The starting design is a 77-residue minibinder that lays a helix and several loops against a response regulator from Hymenobacter.

Target sequence: MLPFHVLLIEDACIFQYGLSWQLAAWGFQHVVVASTSQEAVRAAARQRPDLILVSASLKGTPGGLETVRLIQQQYASLIPVLVLQDYRPGGEPQVLPSQLLNYRCLPKPPTVEELQEGVELSIRDLALATVS

Starting design: QPLPPPPDLVREVVTLTVGGKKRKVMMFYPPNAKPEEIDEVKAVIRRGRTPLGVKIMDADEDPPEDPVAVLRALRAQ

Predicted complex (target, then binder):
């Protein structure tokens, strides 16, 4: 079975820790944390991610969404993306990442259940694509 | 592979208003977490959500001293 590589693009320490610890607790052994766009692009170049988690509020230029768009274009592949962002009080995402082609939005920070569902659906999508 | 060694975590117990009621909330975060990051998590809790690294406590519950045990227990729920 091939190892599953996760790239976490997040600059806030509290969220880096919470997300990476939870992924490790579920048995993900290949989680790379990038705090900047440059780190994320370099990490993706060293190892193609199977799943990307990205903060929509990543500081710096380019921002998190543009960084992920570049990574997806580099591989000519629709690597699944979980976009972590603030939600409006009505339960809707604050930003719709229309520049991405294969994404799901999660509140930032997510609950354990929200993160689990997002990760499971992304893995299921990859498994279905592999079979076809 | 075993889980990586836990960092030294700050354990903070605060009273927050959730849904118009005061609730005891236990939070775990690394010591270098910025105040604005911690405040962001508290704002999410005030909206009635229980994010990663947070436990809403019963009124008579004593906070555990081992943050790793708490994080493992949250996973088991």
């Amino acid at each position: 079975m091939l190892p599953f590589h996760v790239l976490l693009i997040e600059d806030a320490c509290i969220f880096q820790y919470g997300l990476s610890w939870q992924l490790a607790a579920w048995g993900f052994q290949h989680v790379v944390v990038a705090s900047t766009s440059q780190e994320a692009v370099r990490a993706a170049a060293r190892q193609r991610p199977d799943l990307i988690l990205v903060s929509a509020s990543l500081k710096g230029t380019p921002g998190g969404l543009e960084t992920v768009r570049l990574i997806q274009q580099q591989y000519a592949s629709l690597i699944p993306v979980l976009v972590l962002q603030d939600y409006r009080p009505g339960g809707e995402p604050q930003v719709l990442p229309s520049q991405l082609l294969n994404y799901r939005c999660l509140p930032k920070p997510p609950t354990v259940e929200e993160l689990q569902e997002g990760v499971e659906l992304s893995i299921r999508d990859l498994a279905l694509a592999t079979v076809s | 592979q075993p889980l990586p060694p836990p960092p030294d975590l700050v354990r903070e117990v605060v009273t927050l208003t959730v849904g118009g009621k005061k609730r005891k909330v236990m939070m775990f975060y690394p010591p270098n977490a910025k105040p604005e990051e911690i405040d962001e998590v508290k704002a999410v809790i005030r909206r009635g959500r229980t994010p990663l690294g947070v436990k809403i406590m019963d009124a008579d519950e004593d906070p555990p001293e081992d943050p790793v045990a708490v994080l493992r227990a949250l996973r088991a729920q």

The binder's proline-rich N-terminus lies along the target's Tyr17 and Trp21. Binder Tyr29, Pro30 and Glu37 gather around target Ile14, while the binder's first helix covers target Phe15. In the loop that follows, binder Arg49 forms a salt bridge with target Glu114, Pro51 rests on target Pro109, and Leu52 settles among target Leu19, Gln22 and Val112, making a backbone hydrogen bond to Pro110. All structures and binding effects here are computed, and none has been tested at the bench. Each mutant is built on the running best and compared with it, and substitutions always refer to the binder.

The first mutant combines proline 6 to lysine, glutamate 37 to serine and arginine 75 to asparagine, and it underperforms in silico. It cannot be placed reliably on the target, so its contacts are unknown. Pro6 lay against target Trp21 and Glu37 hydrogen-bonded to the backbone of target Cys13 and Ile14, so either could be missed.

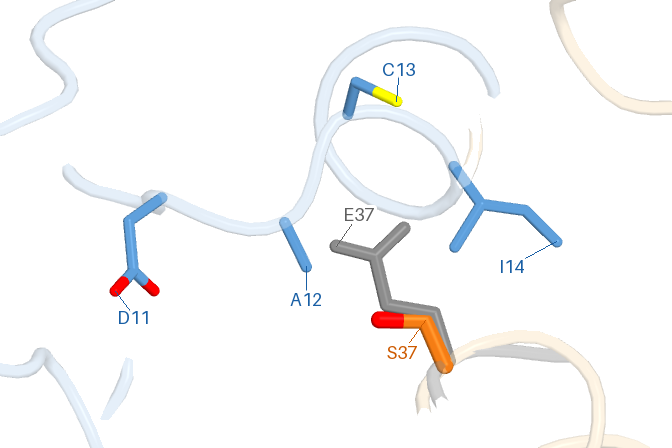
Glutamate 37 to serine near target Ala12, Cys13 and Ile14, with the old side chain gray, the new one orange and target residues blue. In every panel, a dashed line is a polar contact in that particular model; the text goes by what most predictions agree on, which may be fewer bonds.

Glycine 53 to aspartate is predicted to strengthen binding and becomes the running best. The glycine had no stable contact, and the aspartate only grazes target Gly18. Nearby, binder Leu52 gains contact with Gly18 and loses some with target Pro110, while binder Arg75 gains a backbone hydrogen bond to target Gln22. The benefit may be indirect, perhaps from restricting a flexible loop.

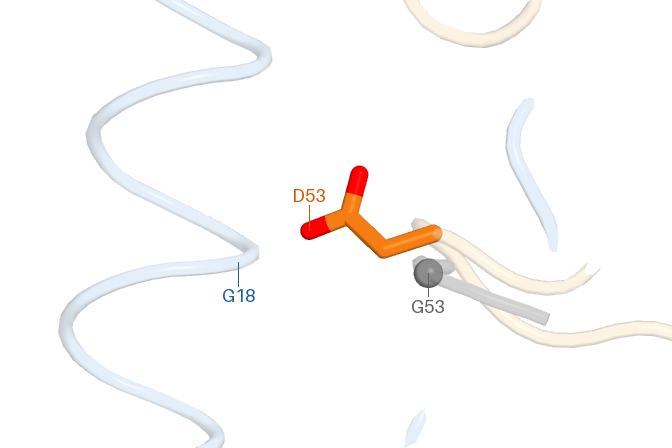
Glycine 53 to aspartate beside target Gly18.

With isoleucine 38 to valine and leucine 52 to valine, the design is expected to be a much weaker binder. Position 38 skims target Ile14 either way. Val52, however, loses target Leu19 and the backbone hydrogen bond to Pro110, suggesting that a shorter, β-branched side chain seats this loop poorly.

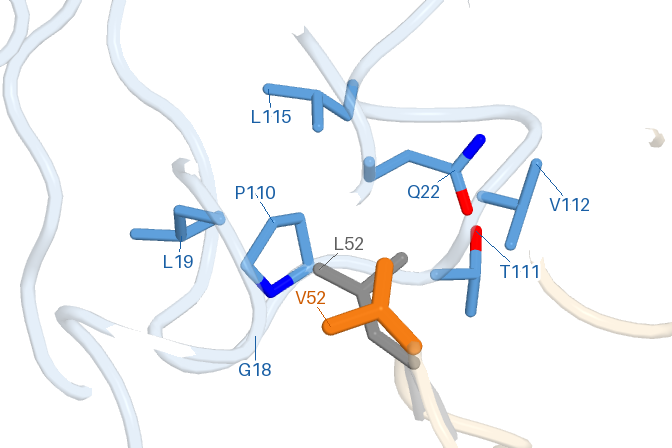
Leucine 52 to valine among target Leu19, Gln22, Pro110 and Val112.

Glutamate 40 to glutamine, paired with arginine 47 to alanine, outperforms in silico, and both are carried forward. Glu40 sat close to the like charge of target Asp86. The neutral amide keeps its contact with target Phe15 and hydrogen-bonds to Asp86 and the backbone of target Lys108. Ala47 meets target Tyr87, where the arginine had no lasting contact. Both changes make chemical sense, but their contributions cannot be separated.

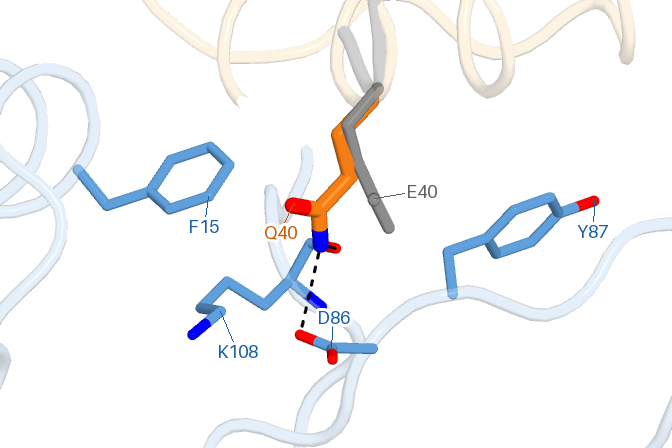
Glutamate 40 to glutamine with target Phe15, Asp86, Tyr87 and Lys108.

A mutant carrying asparagine 32 to leucine, valine 41 to glutamine and leucine 52 to tyrosine is predicted to bind far more weakly. Leu32 draws back from target Cys13, and Gln41 trades target Phe15 for Ile14. Tyr52 hydrogen-bonds to the backbone of target Leu19 but gives up Gln22, Val112, Leu115 and the backbone bond to Pro110. The new bond probably cannot repay so much lost packing.

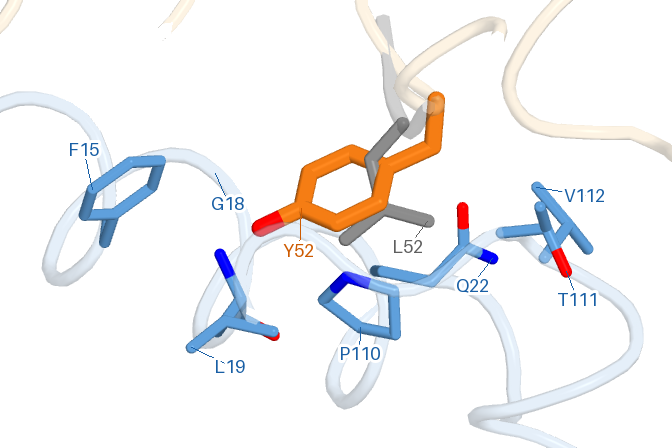
Leucine 52 to tyrosine with target Gly18, Leu19, Gln22, Pro110 and Val112.

Proline 51 to methionine with arginine 75 to isoleucine is predicted to be very harmful. Met51 still covers target Pro109, though without proline's backbone constraint. In the running best, Arg75 lies against target Tyr17 and Trp21, hydrogen-bonds to Tyr17 and makes its backbone bond to Gln22. Isoleucine retains only the Trp21 contact.

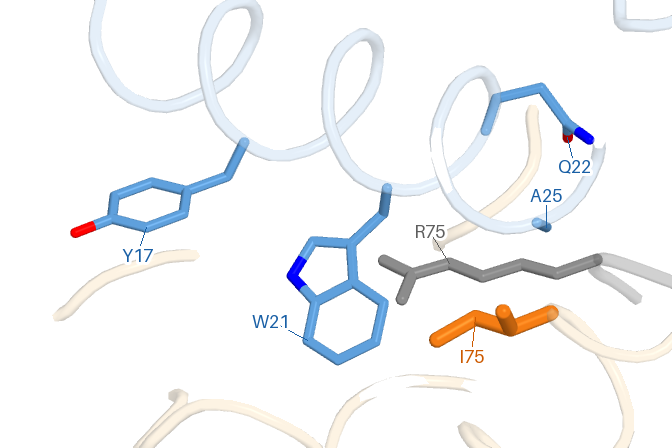
Arginine 75 to isoleucine near target Tyr17, Trp21 and Gln22.

Proline 4 to alanine is predicted to be harmless, with no real gain, and is not kept. Both residues only brush target Trp21, so the ring seems to contribute little.

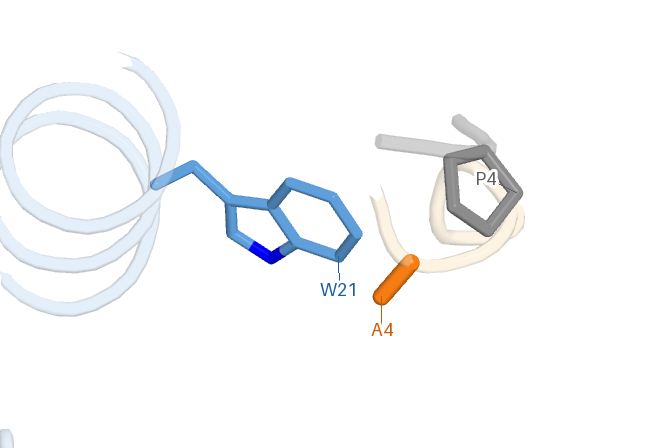
Proline 4 to alanine beside target Trp21, with the old binder overlaid on the new pose.

Combining valine 44 to methionine with proline 51 to isoleucine is predicted to weaken binding sharply. Met44 still touches target Tyr87 and Pro109, and Ile51 still touches Pro109, but binder Leu52 loses its backbone bond to target Pro110. Extra bulk or the missing proline may push the loop out of register.

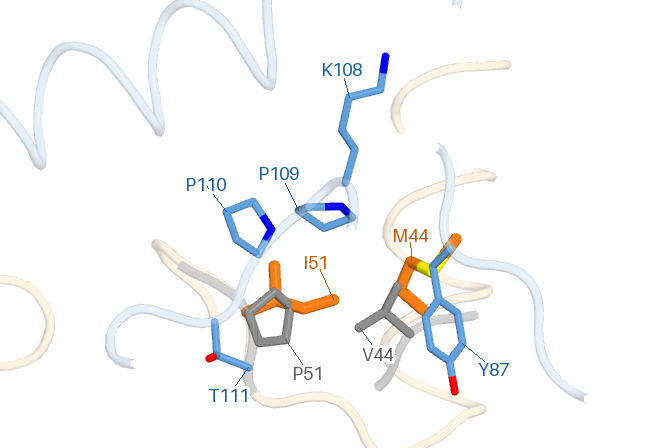
Valine 44 to methionine and proline 51 to isoleucine near target Tyr87, Pro109 and Pro110.

Leucine 52 to phenylalanine plus leucine 74 to glycine underperforms badly in silico. Like tyrosine, Phe52 gives up target Gln22, Val112, Leu115 and the backbone bond to Pro110, which suggests that a flat ring fits poorly here. Gly74 loses a faint contact with target Gln22 and may loosen the binder's second helix, where Arg75 lets go of target Tyr17 packing and its bond to Gln22.

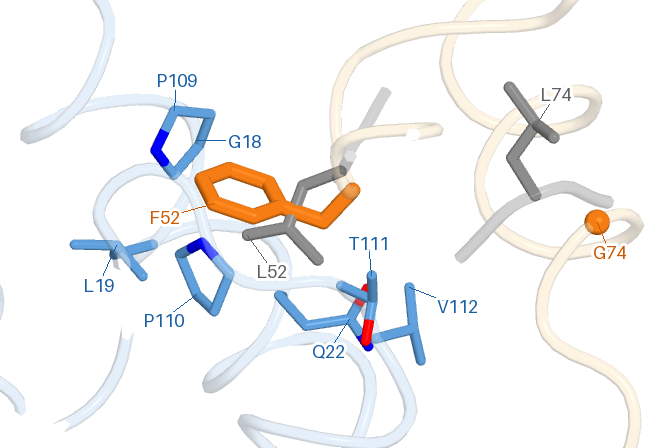
Leucine 52 to phenylalanine and leucine 74 to glycine near target Leu19, Gln22, Pro110 and Val112.

Proline 6 to valine with arginine 75 to methionine gives what is expected to be a far weaker binder. Pro6 lay against target Tyr17 and Trp21, whereas valine just reaches Trp21. Met75 keeps Trp21 but loses Tyr17 and both hydrogen bonds. Both substitutions thus thin the cover over the same aromatic pair.

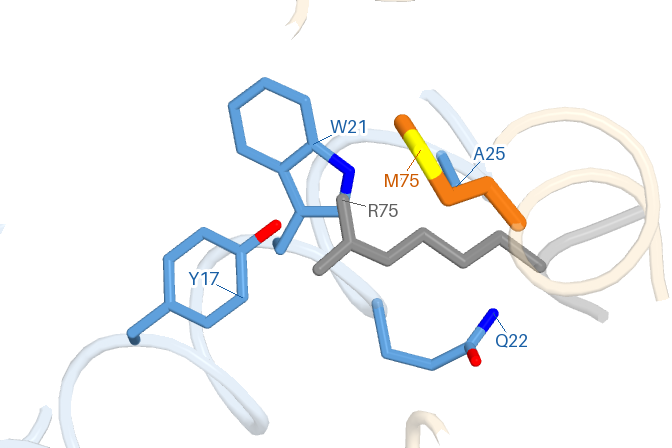
Arginine 75 to methionine near target Tyr17, Trp21 and Gln22.

Arginine 75 to alanine, on its own, is predicted to weaken binding. Alanine preserves the contact with target Trp21 and the backbone bond to Gln22, and binder Leu71 also comes against Trp21, but target Tyr17 is out of reach. This isolates a contribution from the arginine, plausibly through its length and hydrogen-bonding tip.

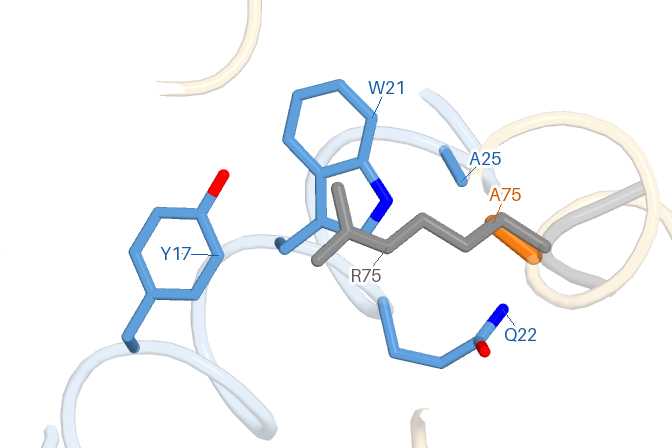
Arginine 75 to alanine near target Tyr17, Trp21 and Gln22.

Changing arginine 49 to aspartate, threonine 50 to asparagine and proline 51 to phenylalanine is predicted to be severely harmful. No dependable binding geometry emerges. Arg49 had touched target Tyr87, Pro107 and Thr111 and paired with Glu114, so an acid here could be repelled, although the two neighboring substitutions may also matter.

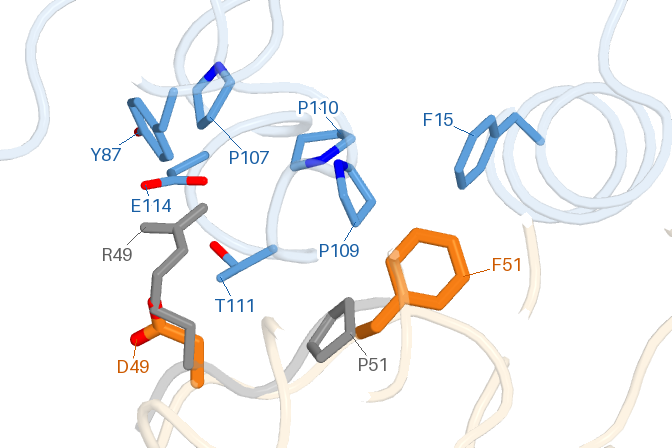
Arginine 49 to aspartate and proline 51 to phenylalanine near target Tyr87, Pro107, Pro109 and Glu114.

The mutant with arginine 49 to glutamate and arginine 75 to tyrosine is predicted to bind much more weakly. Glu49 loses the arginine's packing and puts a negative charge beside target Glu114, replacing a salt bridge with likely repulsion. Tyr75 holds only target Trp21, dropping Tyr17 and the bond to Gln22.

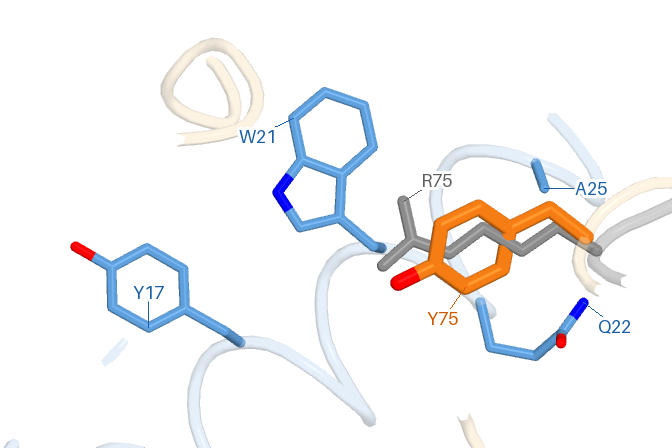
Arginine 75 to tyrosine near target Tyr17, Trp21 and Gln22.

Together, proline 7 to aspartate, arginine 11 to histidine and valine 44 to alanine are predicted to be helpful, and all three enter the running best. Positions 7 and 11 make no persistent target contact before or after. Ala44 keeps target Pro109 and releases Tyr87, while binder Pro4 gains a backbone hydrogen bond to target Trp21. A small residue at 44 may let the helix sit more comfortably, but the contacts do not single out a cause.

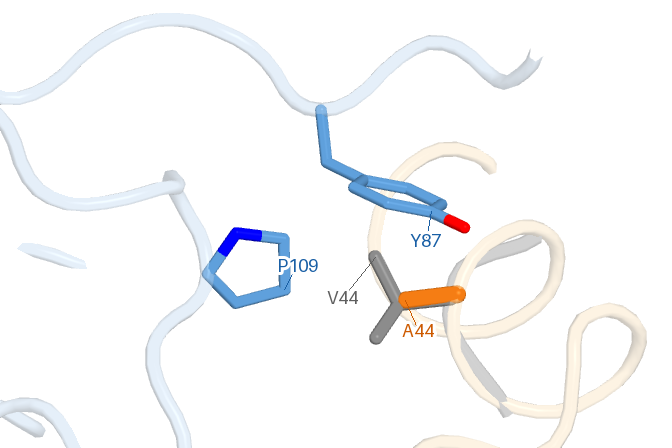
Valine 44 to alanine beside target Tyr87 and Pro109.

Proline 4 to leucine leaves predicted binding essentially unchanged, so proline stays. Leucine loses a contact with target Tyr17 but keeps the bond to Trp21, which uses the binder's backbone. As with alanine, the side chain appears to matter little.

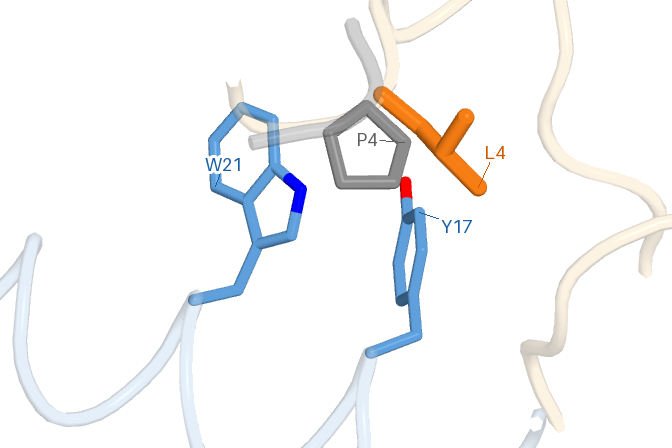
Proline 4 to leucine beside target Tyr17 and Trp21.

Alanine 33 to isoleucine underperforms in silico. Light touches on target Cys13 and Ile14 become fuller packing, so the contacts do not explain the loss. A β-branched residue may strain this binder loop.

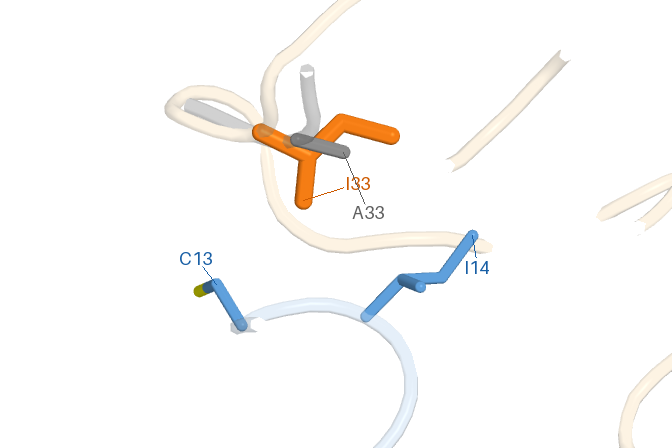
Alanine 33 to isoleucine against target Cys13 and Ile14.

Threonine 50 to histidine with proline 51 to aspartate is predicted to weaken binding greatly. Thr50 only skirted target Thr111, and histidine now takes over target Pro109, while Asp51 leaves it to hydrogen-bond to the backbone of Val112. Binder Leu52 loses both its packing and its backbone bond with target Pro110, so the loop seems to have slipped.

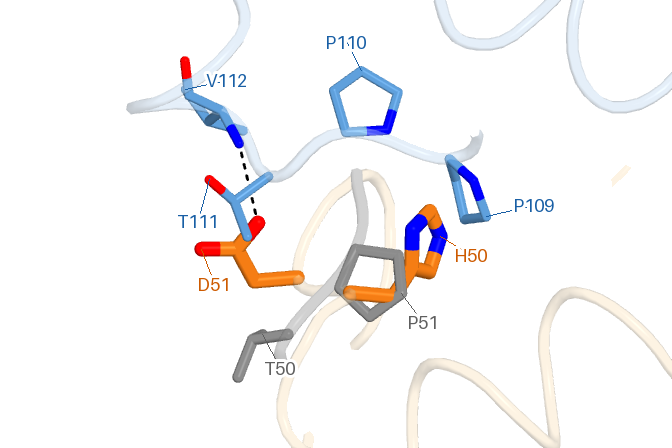
Threonine 50 to histidine and proline 51 to aspartate along target Pro109, Pro110, Thr111 and Val112.

With isoleucine 38 to tryptophan, the design is expected to be a weaker binder. The indole lies against target Ile14, which isoleucine scarcely reached. Added contact does not account for this outcome, though the large ring might crowd its neighbors.

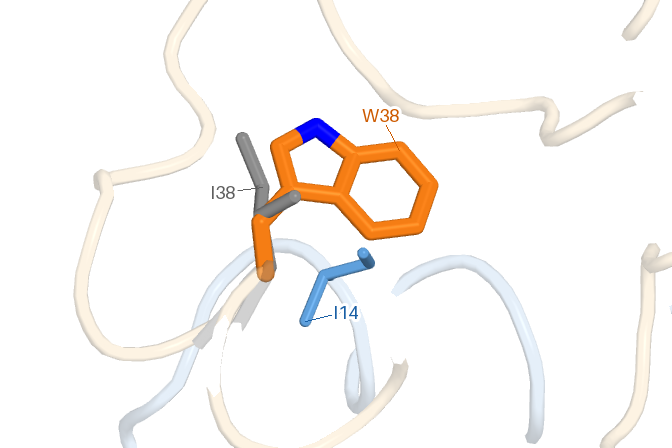
Isoleucine 38 to tryptophan beside target Ile14.

The overall best design carries proline 7 to aspartate, arginine 11 to histidine, glutamate 40 to glutamine, valine 44 to alanine, arginine 47 to alanine and glycine 53 to aspartate. It is predicted to bind far more tightly than the start, with a confidently modeled interface.

Final design: QPLPPPDDLVHEVVTLTVGGKKRKVMMFYPPNAKPEEIDQVKAAIRAGRTPLDVKIMDADEDPPEDPVAVLRALRAQ

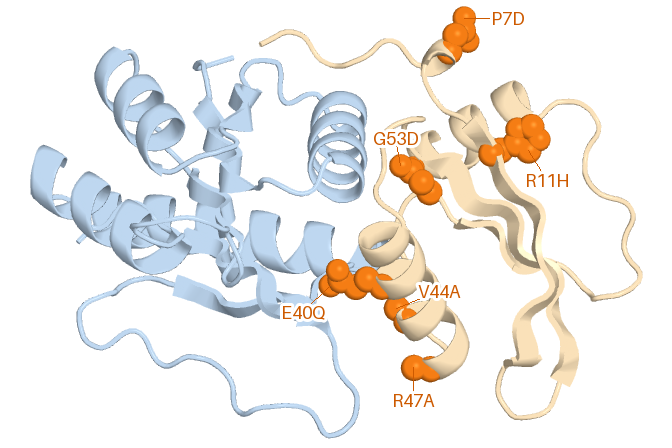
The whole final complex, with the target pale blue, the binder pale orange and side chains that differ from the start as orange spheres.

The predictions favor a binder loop that follows the target from Pro107 to Glu114. That means arginine at 49 opposite Glu114, proline at 51 on Pro109, and leucine at 52 reaching Leu19 and Val112 while its backbone bonds to Pro110. Every mutant altering these positions fares much worse in silico, although each also carries other substitutions. Aspartate is preferred to glycine at binder position 53.

Along the first helix, the favored combination is a neutral amide at 40 facing target Asp86, valine at 41 on Phe15, and small residues at 44 and 47 over Pro109 and Tyr87. Binder Tyr29, Pro30 and Glu37 surround target Ile14, while the target's Tyr17 and Trp21 appear best served by binder Pro6, Leu9 and Arg75. Position 4 is tolerant. The predictions argue against acids at binder positions 40 and 49, valine or aromatic rings at 52, replacing Pro51 or Arg75, and extra bulk at 33 or 38, even where it adds contact.